# Substitutions in a nanobody designed against 6-carboxy-5,6,7,8-tetrahydropterin synthase

A tyrosine on a helix marked the centre of the modelled nanobody site on the target, a bacterial 6-carboxy-5,6,7,8-tetrahydropterin synthase. All structures and outcomes described here were computed, and none was measured in an assay.

Target sequence: MFIISVKIEFSAAHRIKGYKGNCSQFHGHNYKVEVNVKADEVNKIGMCVDFRKLSKISKNVISYLDHKNLNDVPLFKKNNPTAESIAKFIYEKIKQQLKGALSLYSVKVWETDKYAVTYSENKVNSEE

Starting nanobody sequence: EVQLVESGGGLVQAGGSLRLSCVASGITLKDNMLAWYRQPPGNERDWVATIFLEDTEYADSVKGRFTVSRDNAKNTLYLQMNSLEPEDTATYYCWDYLNEIWGQGTLVTVSS

Folding the sequences together gives this model.
């Protein structure tokens, strides 16, 4: 099994409502995003995936966040735009645009050089 | 060159229904992040509903009563509004998030 990764950066502002301290006021971050897909096999030329295709889809999704106030993004009206919410948003929208062409493994979002959140879809059925 | 034009507003009694339309020209609505907003008289513009790719989201005040949809063949965004209440009285706007384009608005008045 292979894990294929692309990295994309974006800049955005946000505030976290219901939190006391500096996070409740608008501030900006330079986010780094790592998009990971898994592949079990390589093609005839020894490549698992065309990185340009994965990068194009990932950049399209991230363009909805880049240079934006994340609190104004309609899909974040109900939830704080935390690193967790951002990672989940990016994962879900990339998955929807891939339409099963690639197996999305995880999305990692670095809010700072030190702090990151990884979102991966739980493939266990909701029977639990 | 790009326009969004809302229609379908009007006067309706409480408990009634309306269907708003937003027709786009100069762009294709297809997979765009599109939203409905409303501005009650004397108030701020409030978010109502969003459609993006396969997902929809609704403000709590309208969830279960309003349905957002799109018809790609007609390049049209819809808002089906059921069980209307006087508090739903507002000018309703459609919005294309990425292109930052608003429609002109359509007035909905819900009488008791």
């Amino acid at each position: 099994m292979f894990i294929i990764s692309v990295k994309i950066e974006f800049s955005a502002a946000h505030r976290i409502k219901g939190y006391k301290g500096n996070c409740s006021q608008f501030h900006g971050h330079n986010y780094k995003v790592e998009v990971n897909v898994k592949a079990d096999e390589v093609n005839k030329i020894g490549m698992c995936v065309d990185f340009r295709k994965l990068s194009k889809i990932s950049k399209n999704v991230i363009s909805y966040l880049d240079h934006k106030n994340l609190n104004d993004v309609p899909l974040f009206k109900k939830n704080n735009p935390t690193a967790e919410s951002i990672a989940k948003f990016i994962y879900e929208k990339i998955k929807q645009q891939l339409k099963g062409a690639l197996s999305l493994y995880s999305v990692k979002v670095w809010e700072t050089d030190k702090y990151a959140v990884t979102y991966s879809e739980n493939k266990v059925n909701s029977e639990e | 060159e790009v326009q969004l034009v809302e229609s379908g507003g009007g006067l309706v009694q409480a408990g009634g229904s309306l269907r708003l339309s937003c027709v786009a020209s100069g762009i294709t609505l297809k997979d765009n992040m599109l939203a409905w907003y409303r501005q009650p008289p004397g108030n701020e513009r409030d978010w109502v509903a969003t459609i993006f790719l396969e997902d929809t989201e609704y403000a709590d005040s309208v969830k279960g009563r309003f349905t957002v949809s799109r018809d790609n063949a007609k390049n049209t965004l819809y808002l089906q509004m059921n069980s209307l209440e006087p508090e739903d009285t507002a000018t309703y706007y459609c919005w294309d998030y990425l292109n930052e384009i608003w429609g002109q608005g359509t007035l909905v008045t819900v009488s008791s």

Residues were numbered sequentially along each chain, not by an antibody scheme. In the starting model, that tyrosine, Tyr64, formed a hydrophobic patch with target Val73, Pro74, Leu75 and Phe89, covered chiefly by binder Met33 (CDR1), Phe52 (CDR2) and Tyr97 (CDR3). Around it lay polar target residues, including Asn60, Lys68, Lys78, Lys93, Gln96 and Gln97. All substitutions were in the binder, and each variant was made from the best design so far.

(1) The predicted outcome of Met33→Pro/Asp55→Phe was a large loss of binding. Met33 had rested on the hydrophobic patch, while Asp55 in CDR2 had formed a salt bridge with target Lys93 and a hydrogen bond to Gln96. The variant could not be placed with confidence. Lost packing, a backbone constrained by proline or the missing charge could each have contributed.

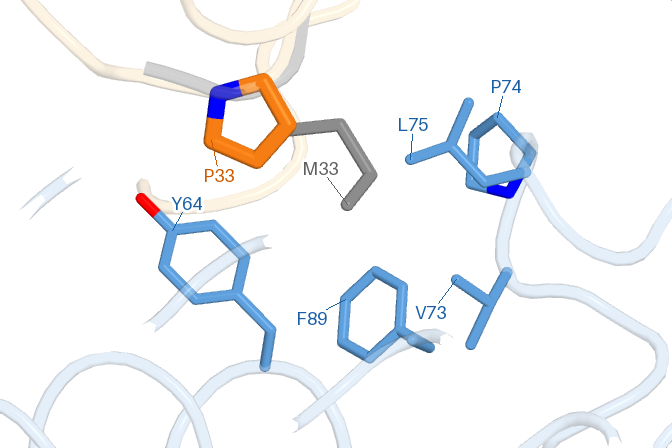
Met33→Pro is laid onto the earlier pose, with the old side chain gray, the new one orange and target Tyr64, Val73, Pro74, Leu75 and Phe89 blue. The close-ups each come from a single predicted structure, whose polar contacts are dashed; a bond that most other predictions lack is treated as absent in the text.

(2) The Asp55→Leu variant, also built from the starting design, was predicted to be the weaker binder, and it yielded no reliable complex. Leucine resembles aspartate in shape but could neither pair with target Lys93 nor hydrogen-bond to Gln96. Those interactions apparently outweighed any repulsion between Asp55 and nearby target Glu92.

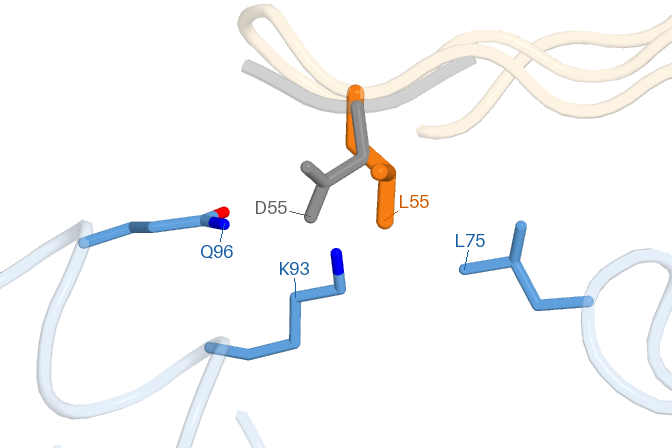
Asp55→Leu is overlaid on the earlier pose beside target Leu75, Lys93 and Gln96.

(3) Variant Thr50→Tyr/Glu54→Thr gave about the same predicted affinity as the starting design, which was retained. In CDR2, Tyr50 lay against target Pro74 and Leu75 as threonine had, while Thr54 only grazed Gln96, against which glutamate had packed. Binder Phe52 and Glu57 both lost contact with Leu75. The larger ring thus reached no new partner, although opposing effects of the two substitutions may have cancelled.

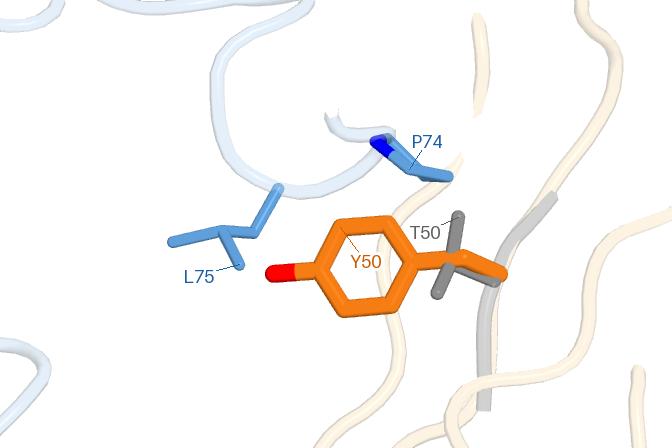
Thr50→Tyr is shown with target Pro74 and Leu75.

(4) Grafting Met33→Trp/Asp55→Ser onto the starting design greatly loosened its predicted grip, leaving its placement uncertain. Rigid tryptophan may have been too bulky for the space that flexible methionine had occupied among target Tyr64, Leu75 and Phe89. Serine also removed the charge facing target Lys93, so neither change could be blamed alone.

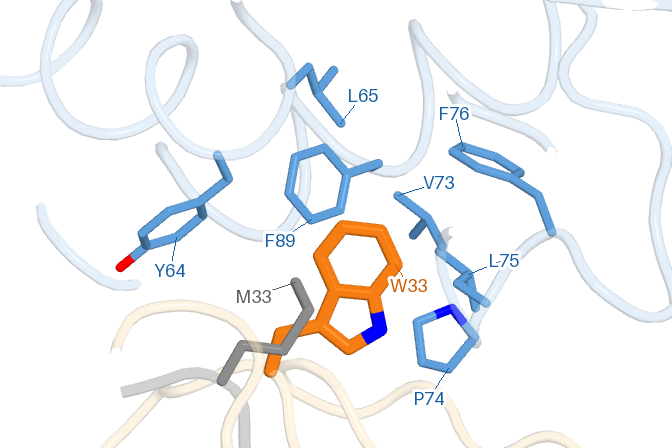
Met33→Trp is shown among target residues including Tyr64, Pro74, Leu75 and Phe89.

(5) Given Tyr58→Ser/Leu98→Phe, predicted binding dropped. Tyr58 in CDR2 had made a backbone hydrogen bond to target Lys78, and Leu98 in CDR3 had leaned on target Tyr64. Serine could in principle keep that bond and phenylalanine that packing, so the old contacts did not explain the loss, and no dependable new pose emerged. The variant was discarded.

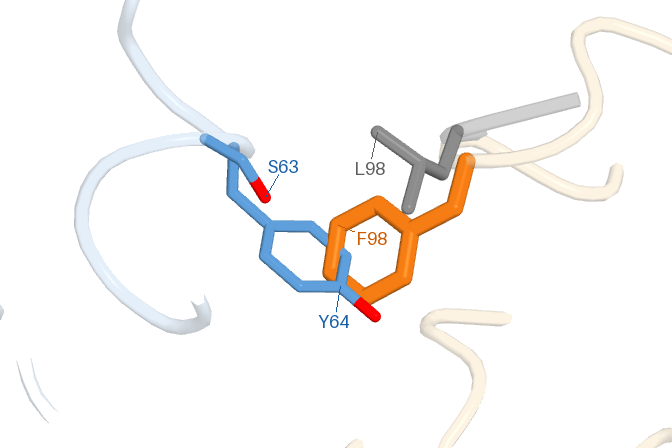
Leu98→Phe is superimposed on the earlier pose near target Ser63 and Tyr64.

(6) The predicted affinity of the Leu53→Asp/Tyr97→Phe variant came out far behind that of the starting design. Leu53 in CDR2 had lain along target Lys93, Gln96 and Gln97. Tyr97 had hydrogen-bonded to the backbone of target Tyr64 and packed against Tyr64, Lys68, Val73 and Pro74. The new contacts were unresolved, but loss of either the nonpolar leucine surface or the tyrosine hydroxyl was a plausible cause.

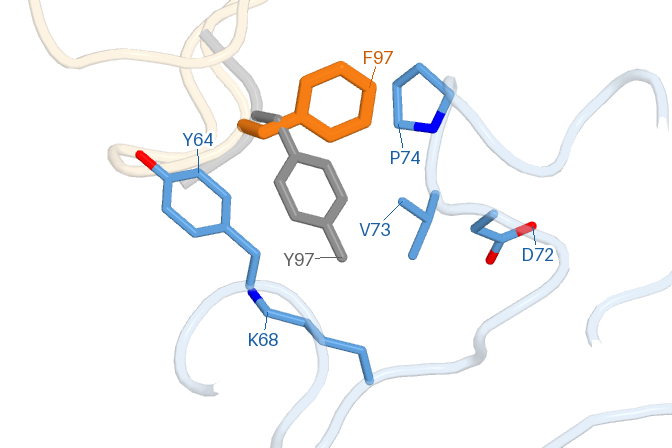
Tyr97→Phe is laid onto the earlier pose with target Tyr64, Lys68, Asp72, Val73 and Pro74.

(7) The computed outcome of Met33→Phe/Thr50→Leu was a large loss of binding, with no trustworthy pose, so the starting design remained the best so far. Both original residues had touched target Pro74 and Leu75, and enlarging them together may have crowded that loop. Position 50 had accepted tyrosine in variant 3, which cast suspicion on Phe33 without isolating it.

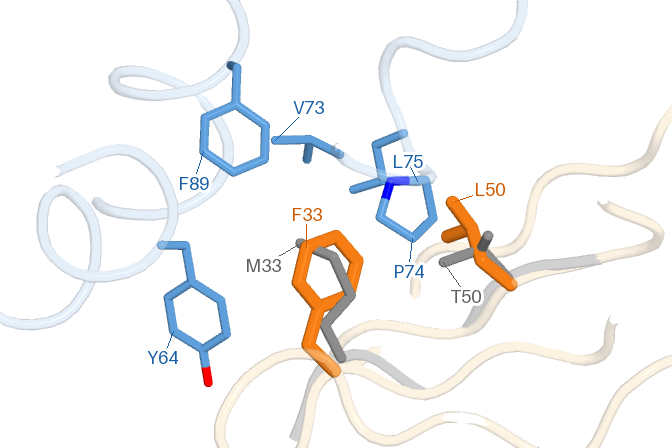
Met33→Phe/Thr50→Leu is overlaid on the earlier pose against target Tyr64, Val73, Pro74, Leu75 and Phe89.

(8) The Tyr97→Pro/Leu98→Lys variant, built from the starting design, was predicted to be the stronger binder. Pro97 gave up the hydrogen bond to the target Tyr64 backbone but still packed against Tyr64 and Pro74. Lys98 kept leucine's contact with Tyr64 and added a hydrogen bond to target Asn60, as suits a long aliphatic chain with a polar tip. Both new residues made backbone hydrogen bonds to target Lys68. Elsewhere, binder Asn32 gained a hydrogen bond to Tyr64, while Phe52 and Glu57 parted from target Leu75. Proline may have stiffened CDR3 in a favorable shape, but the effects were not separable. Both substitutions were carried forward.

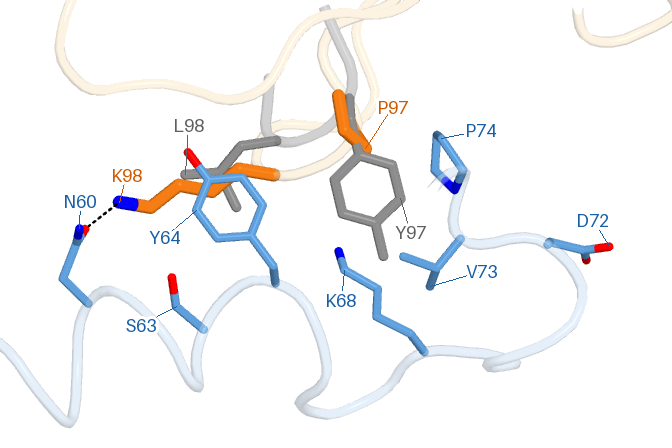
Tyr97→Pro/Leu98→Lys is shown with target residues including Asn60, Tyr64, Lys68 and Pro74.

(9) Variant Leu53→Tyr gave a large loss of predicted affinity relative to variant 8. Tyrosine preserved the packing against target Lys93, Gln96 and Gln97 and added hydrogen bonds to Asn60 and Gln97, while binder Glu54 lost its contact with Gln96. These changes did not readily explain so large a loss, and showed that added hydrogen bonds need not improve a design.

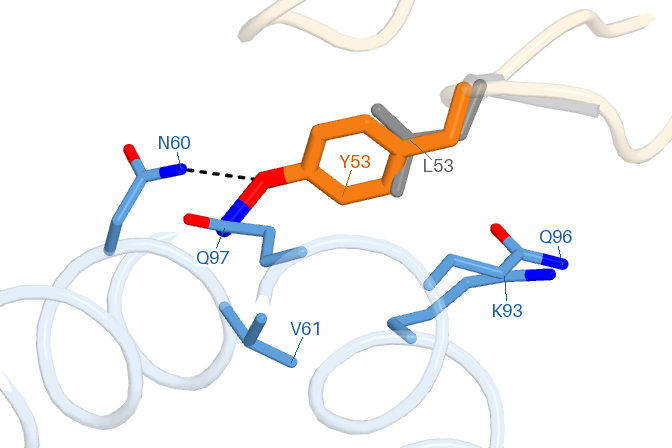
Leu53→Tyr is shown with target Asn60, Val61, Lys93, Gln96 and Gln97.

(10) Introducing Leu53→Pro into variant 8 greatly loosened its modelled grip, and no convincing complex formed. Proline probably could not match leucine's reach along the target helix bearing Lys93, Gln96 and Gln97, and it may also have distorted CDR2.

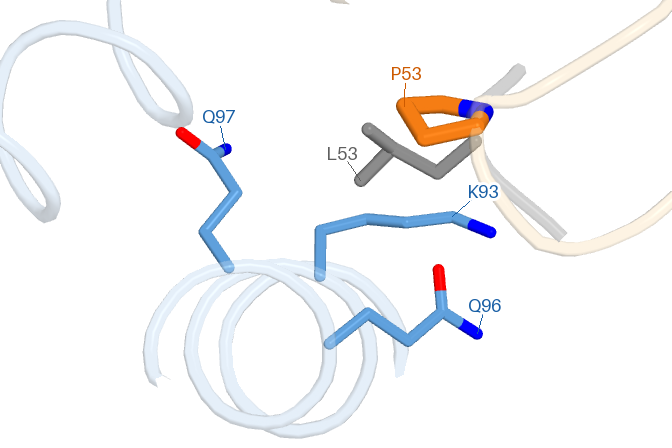
Leu53→Pro is superimposed on the earlier pose beside target Lys93, Gln96 and Gln97.

(11) Given Glu54→Arg/Asn99→Lys, predicted binding rose above that of variant 8. Glutamate had simply packed against target Gln96, whereas Arg54 added hydrogen bonds involving its own backbone and that of Gln96. Binder position 99, in CDR3, had no persistent target contact before or after. A like-charge approach between binder Lys30 and the target's own Lys99 disappeared, as did the packing of Met33 on target Pro74 and of Pro97 on Tyr64. The contacts pointed toward arginine, but it was not tested alone. Both substitutions were kept.

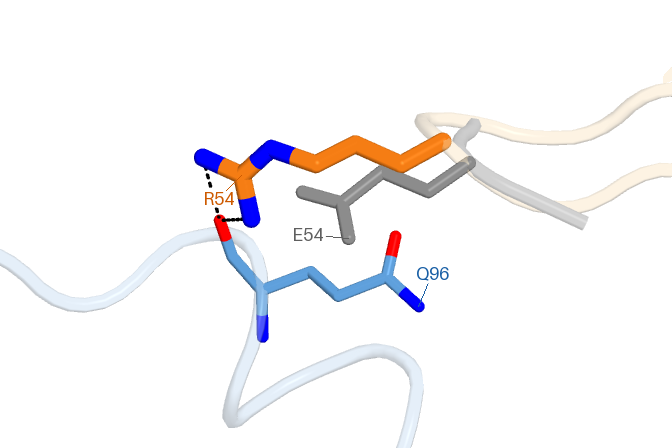
Glu54→Arg is shown with target Gln96.

(12) The computed affinity of the Tyr58→Arg/Pro97→Lys variant, set against variant 11, came out far behind, and its binding mode was undefined. Tyr58 had bonded through its backbone to target Lys78, and Pro97 had sat against target Pro74. The new positive charges may have been repelled by target Lys78 and Lys68, and CDR3 may have lost useful rigidity.

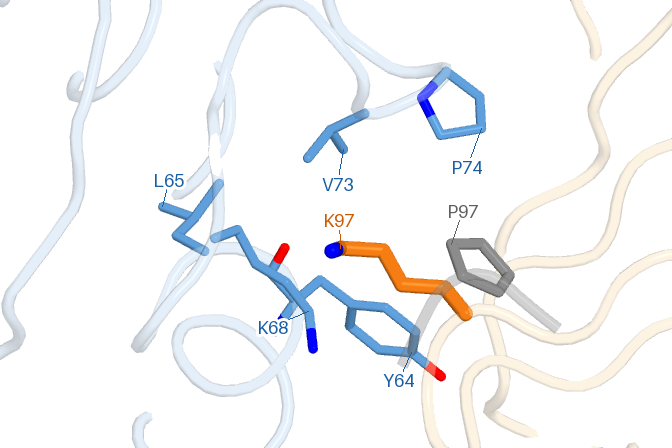
Pro97→Lys is laid onto the earlier pose near target Tyr64, Leu65, Lys68, Val73 and Pro74.

(13) Asp31→Glu/Phe52→Val resulted in a large predicted loss of binding relative to variant 11. Asp31 in CDR1 had only brushed target Asn60 and Tyr64, whereas Phe52 had nestled against Tyr64, Phe89 and Lys93. Valine was probably too small to span that surface, although the paired change and the lack of a credible pose left this an inference.

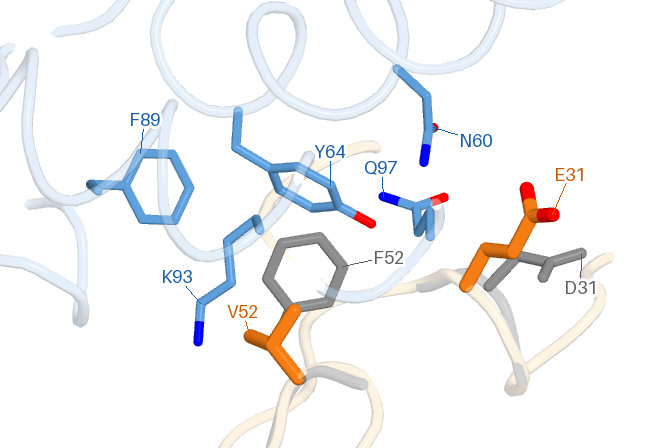
Asp31→Glu/Phe52→Val is overlaid on the earlier pose with target Asn60, Tyr64, Phe89, Lys93 and Gln97.

(14) The Asp31→Thr variant, built from variant 11, was predicted to be the stronger binder and became the best design so far. Where aspartate had made only marginal contact with target Asn60 and Tyr64, Thr31 formed a backbone hydrogen bond to Asn60. Because the bond came from the main chain, the neutral, branched side chain may have helped indirectly by adjusting the shape of CDR1.

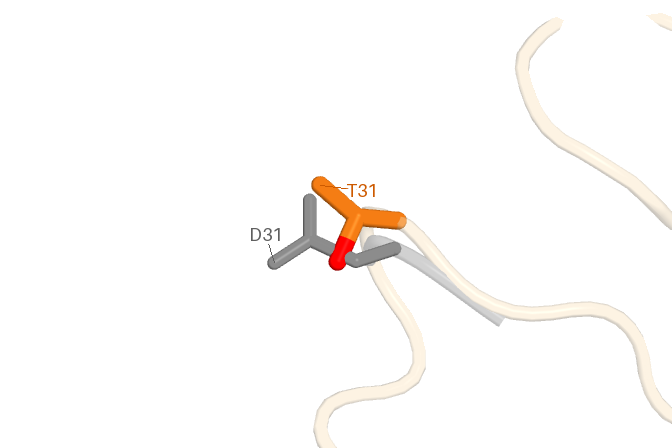
Asp31→Thr is shown alone, with no target residue near enough to be drawn.

(15) Variant Met33→Tyr/Arg54→Ser showed a large loss of predicted affinity against variant 14 and could not be positioned reliably. Met33 had packed against target Tyr64 and Leu75, with a backbone hydrogen bond to Tyr64, and Arg54 had engaged target Gln96. An aromatic ring at position 33 may again have fitted poorly, while serine lacked arginine's reach.

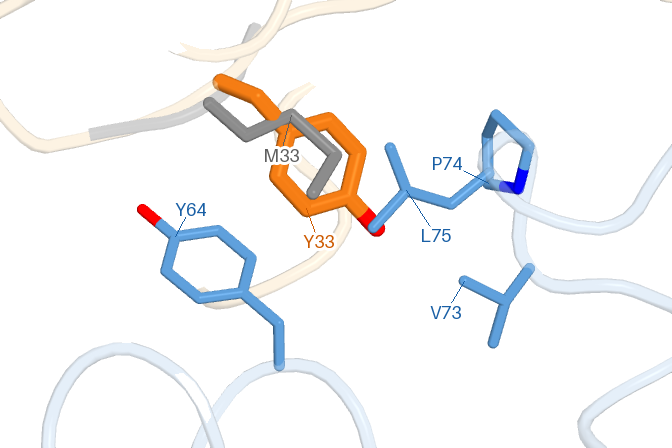
Met33→Tyr is shown with target Tyr64, Val73, Pro74 and Leu75.

(16) Grafting Arg54→Tyr/Asp55→Gly onto variant 14 sharply weakened its predicted hold, leaving no well-defined interface. Both original residues had hydrogen-bonded to target Gln96, and Asp55 had paired with Lys93. Removing that aspartate had been costly in variant 2, and glycine's flexibility or the loss of arginine may have added to the cost here.

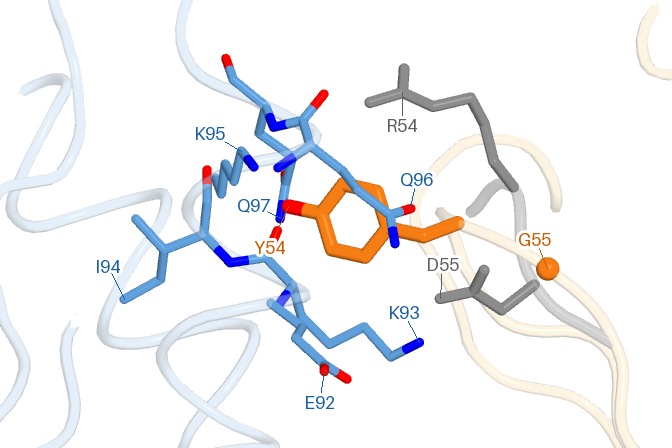
Arg54→Tyr/Asp55→Gly is superimposed on the earlier pose along target Glu92 to Gln97.

(17) Given Phe52→Asp, predicted binding dropped far below that of variant 14, and no confident placement was found. Aspartate removed the ring that had met target Tyr64, Phe89 and Lys93. Any attraction to Lys93 presumably could not repay the lost packing and the cost of burying a charge, consistent with the need for a large nonpolar residue suggested by variant 13.

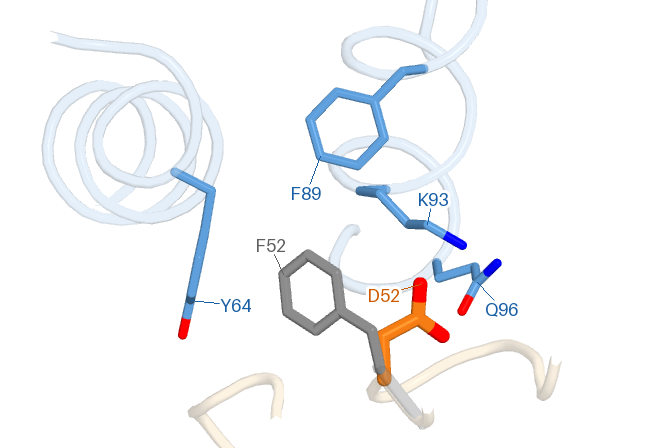
Phe52→Asp is laid onto the earlier pose among target Tyr64, Phe89, Lys93 and Gln96.

The best design overall was variant 14, which carried Asp31→Thr/Glu54→Arg/Tyr97→Pro/Leu98→Lys/Asn99→Lys. It was predicted to bind far better than the starting design, and its interface was modelled with moderate confidence.

Final sequence: EVQLVESGGGLVQAGGSLRLSCVASGITLKTNMLAWYRQPPGNERDWVATIFLRDTEYADSVKGRFTVSRDNAKNTLYLQMNSLEPEDTATYYCWDPKKEIWGQGTLVTVSS

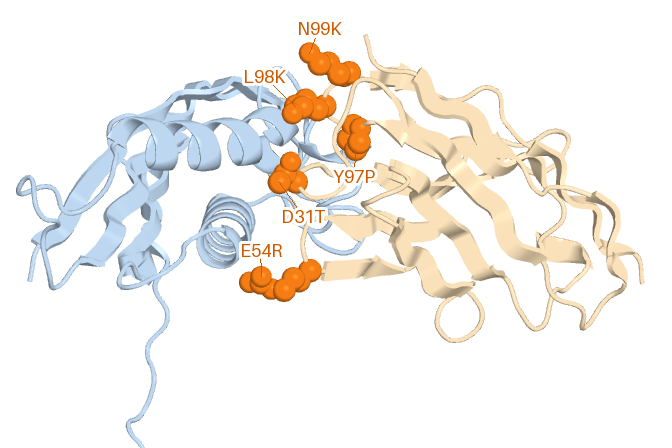
The final complex is shown with the target pale blue, the binder pale orange and the side chains that differ from the start as orange spheres.

For this target, the predictions favored a nonpolar core, with flexible Met33 against target Tyr64 and Leu75, aromatic Phe52 against Tyr64, Phe89 and Lys93, and aliphatic Leu53 along Lys93, Gln96 and Gln97. Beside it they favored acidic Asp55 opposite target Lys93. Binder Trp47 and Asp60 at target Lys78, and Glu100 at target Lys68, also lined the final interface but were never varied.

The predicted gains came around this core, together with new hydrogen bonds, many from the backbone. They favored threonine at position 31 near target Asn60, proline and lysine together at 97 and 98 beside target Tyr64 and Lys68, and arginine at 54 facing target Gln96, introduced jointly with binder Lys99. The predictions argued against a small or charged residue at 52, tyrosine or proline at 53, and removal of the acid at 55. On the evidence of paired substitutions only, they also disfavored proline or aromatic rings at 33 and positive charges at 58 and 97.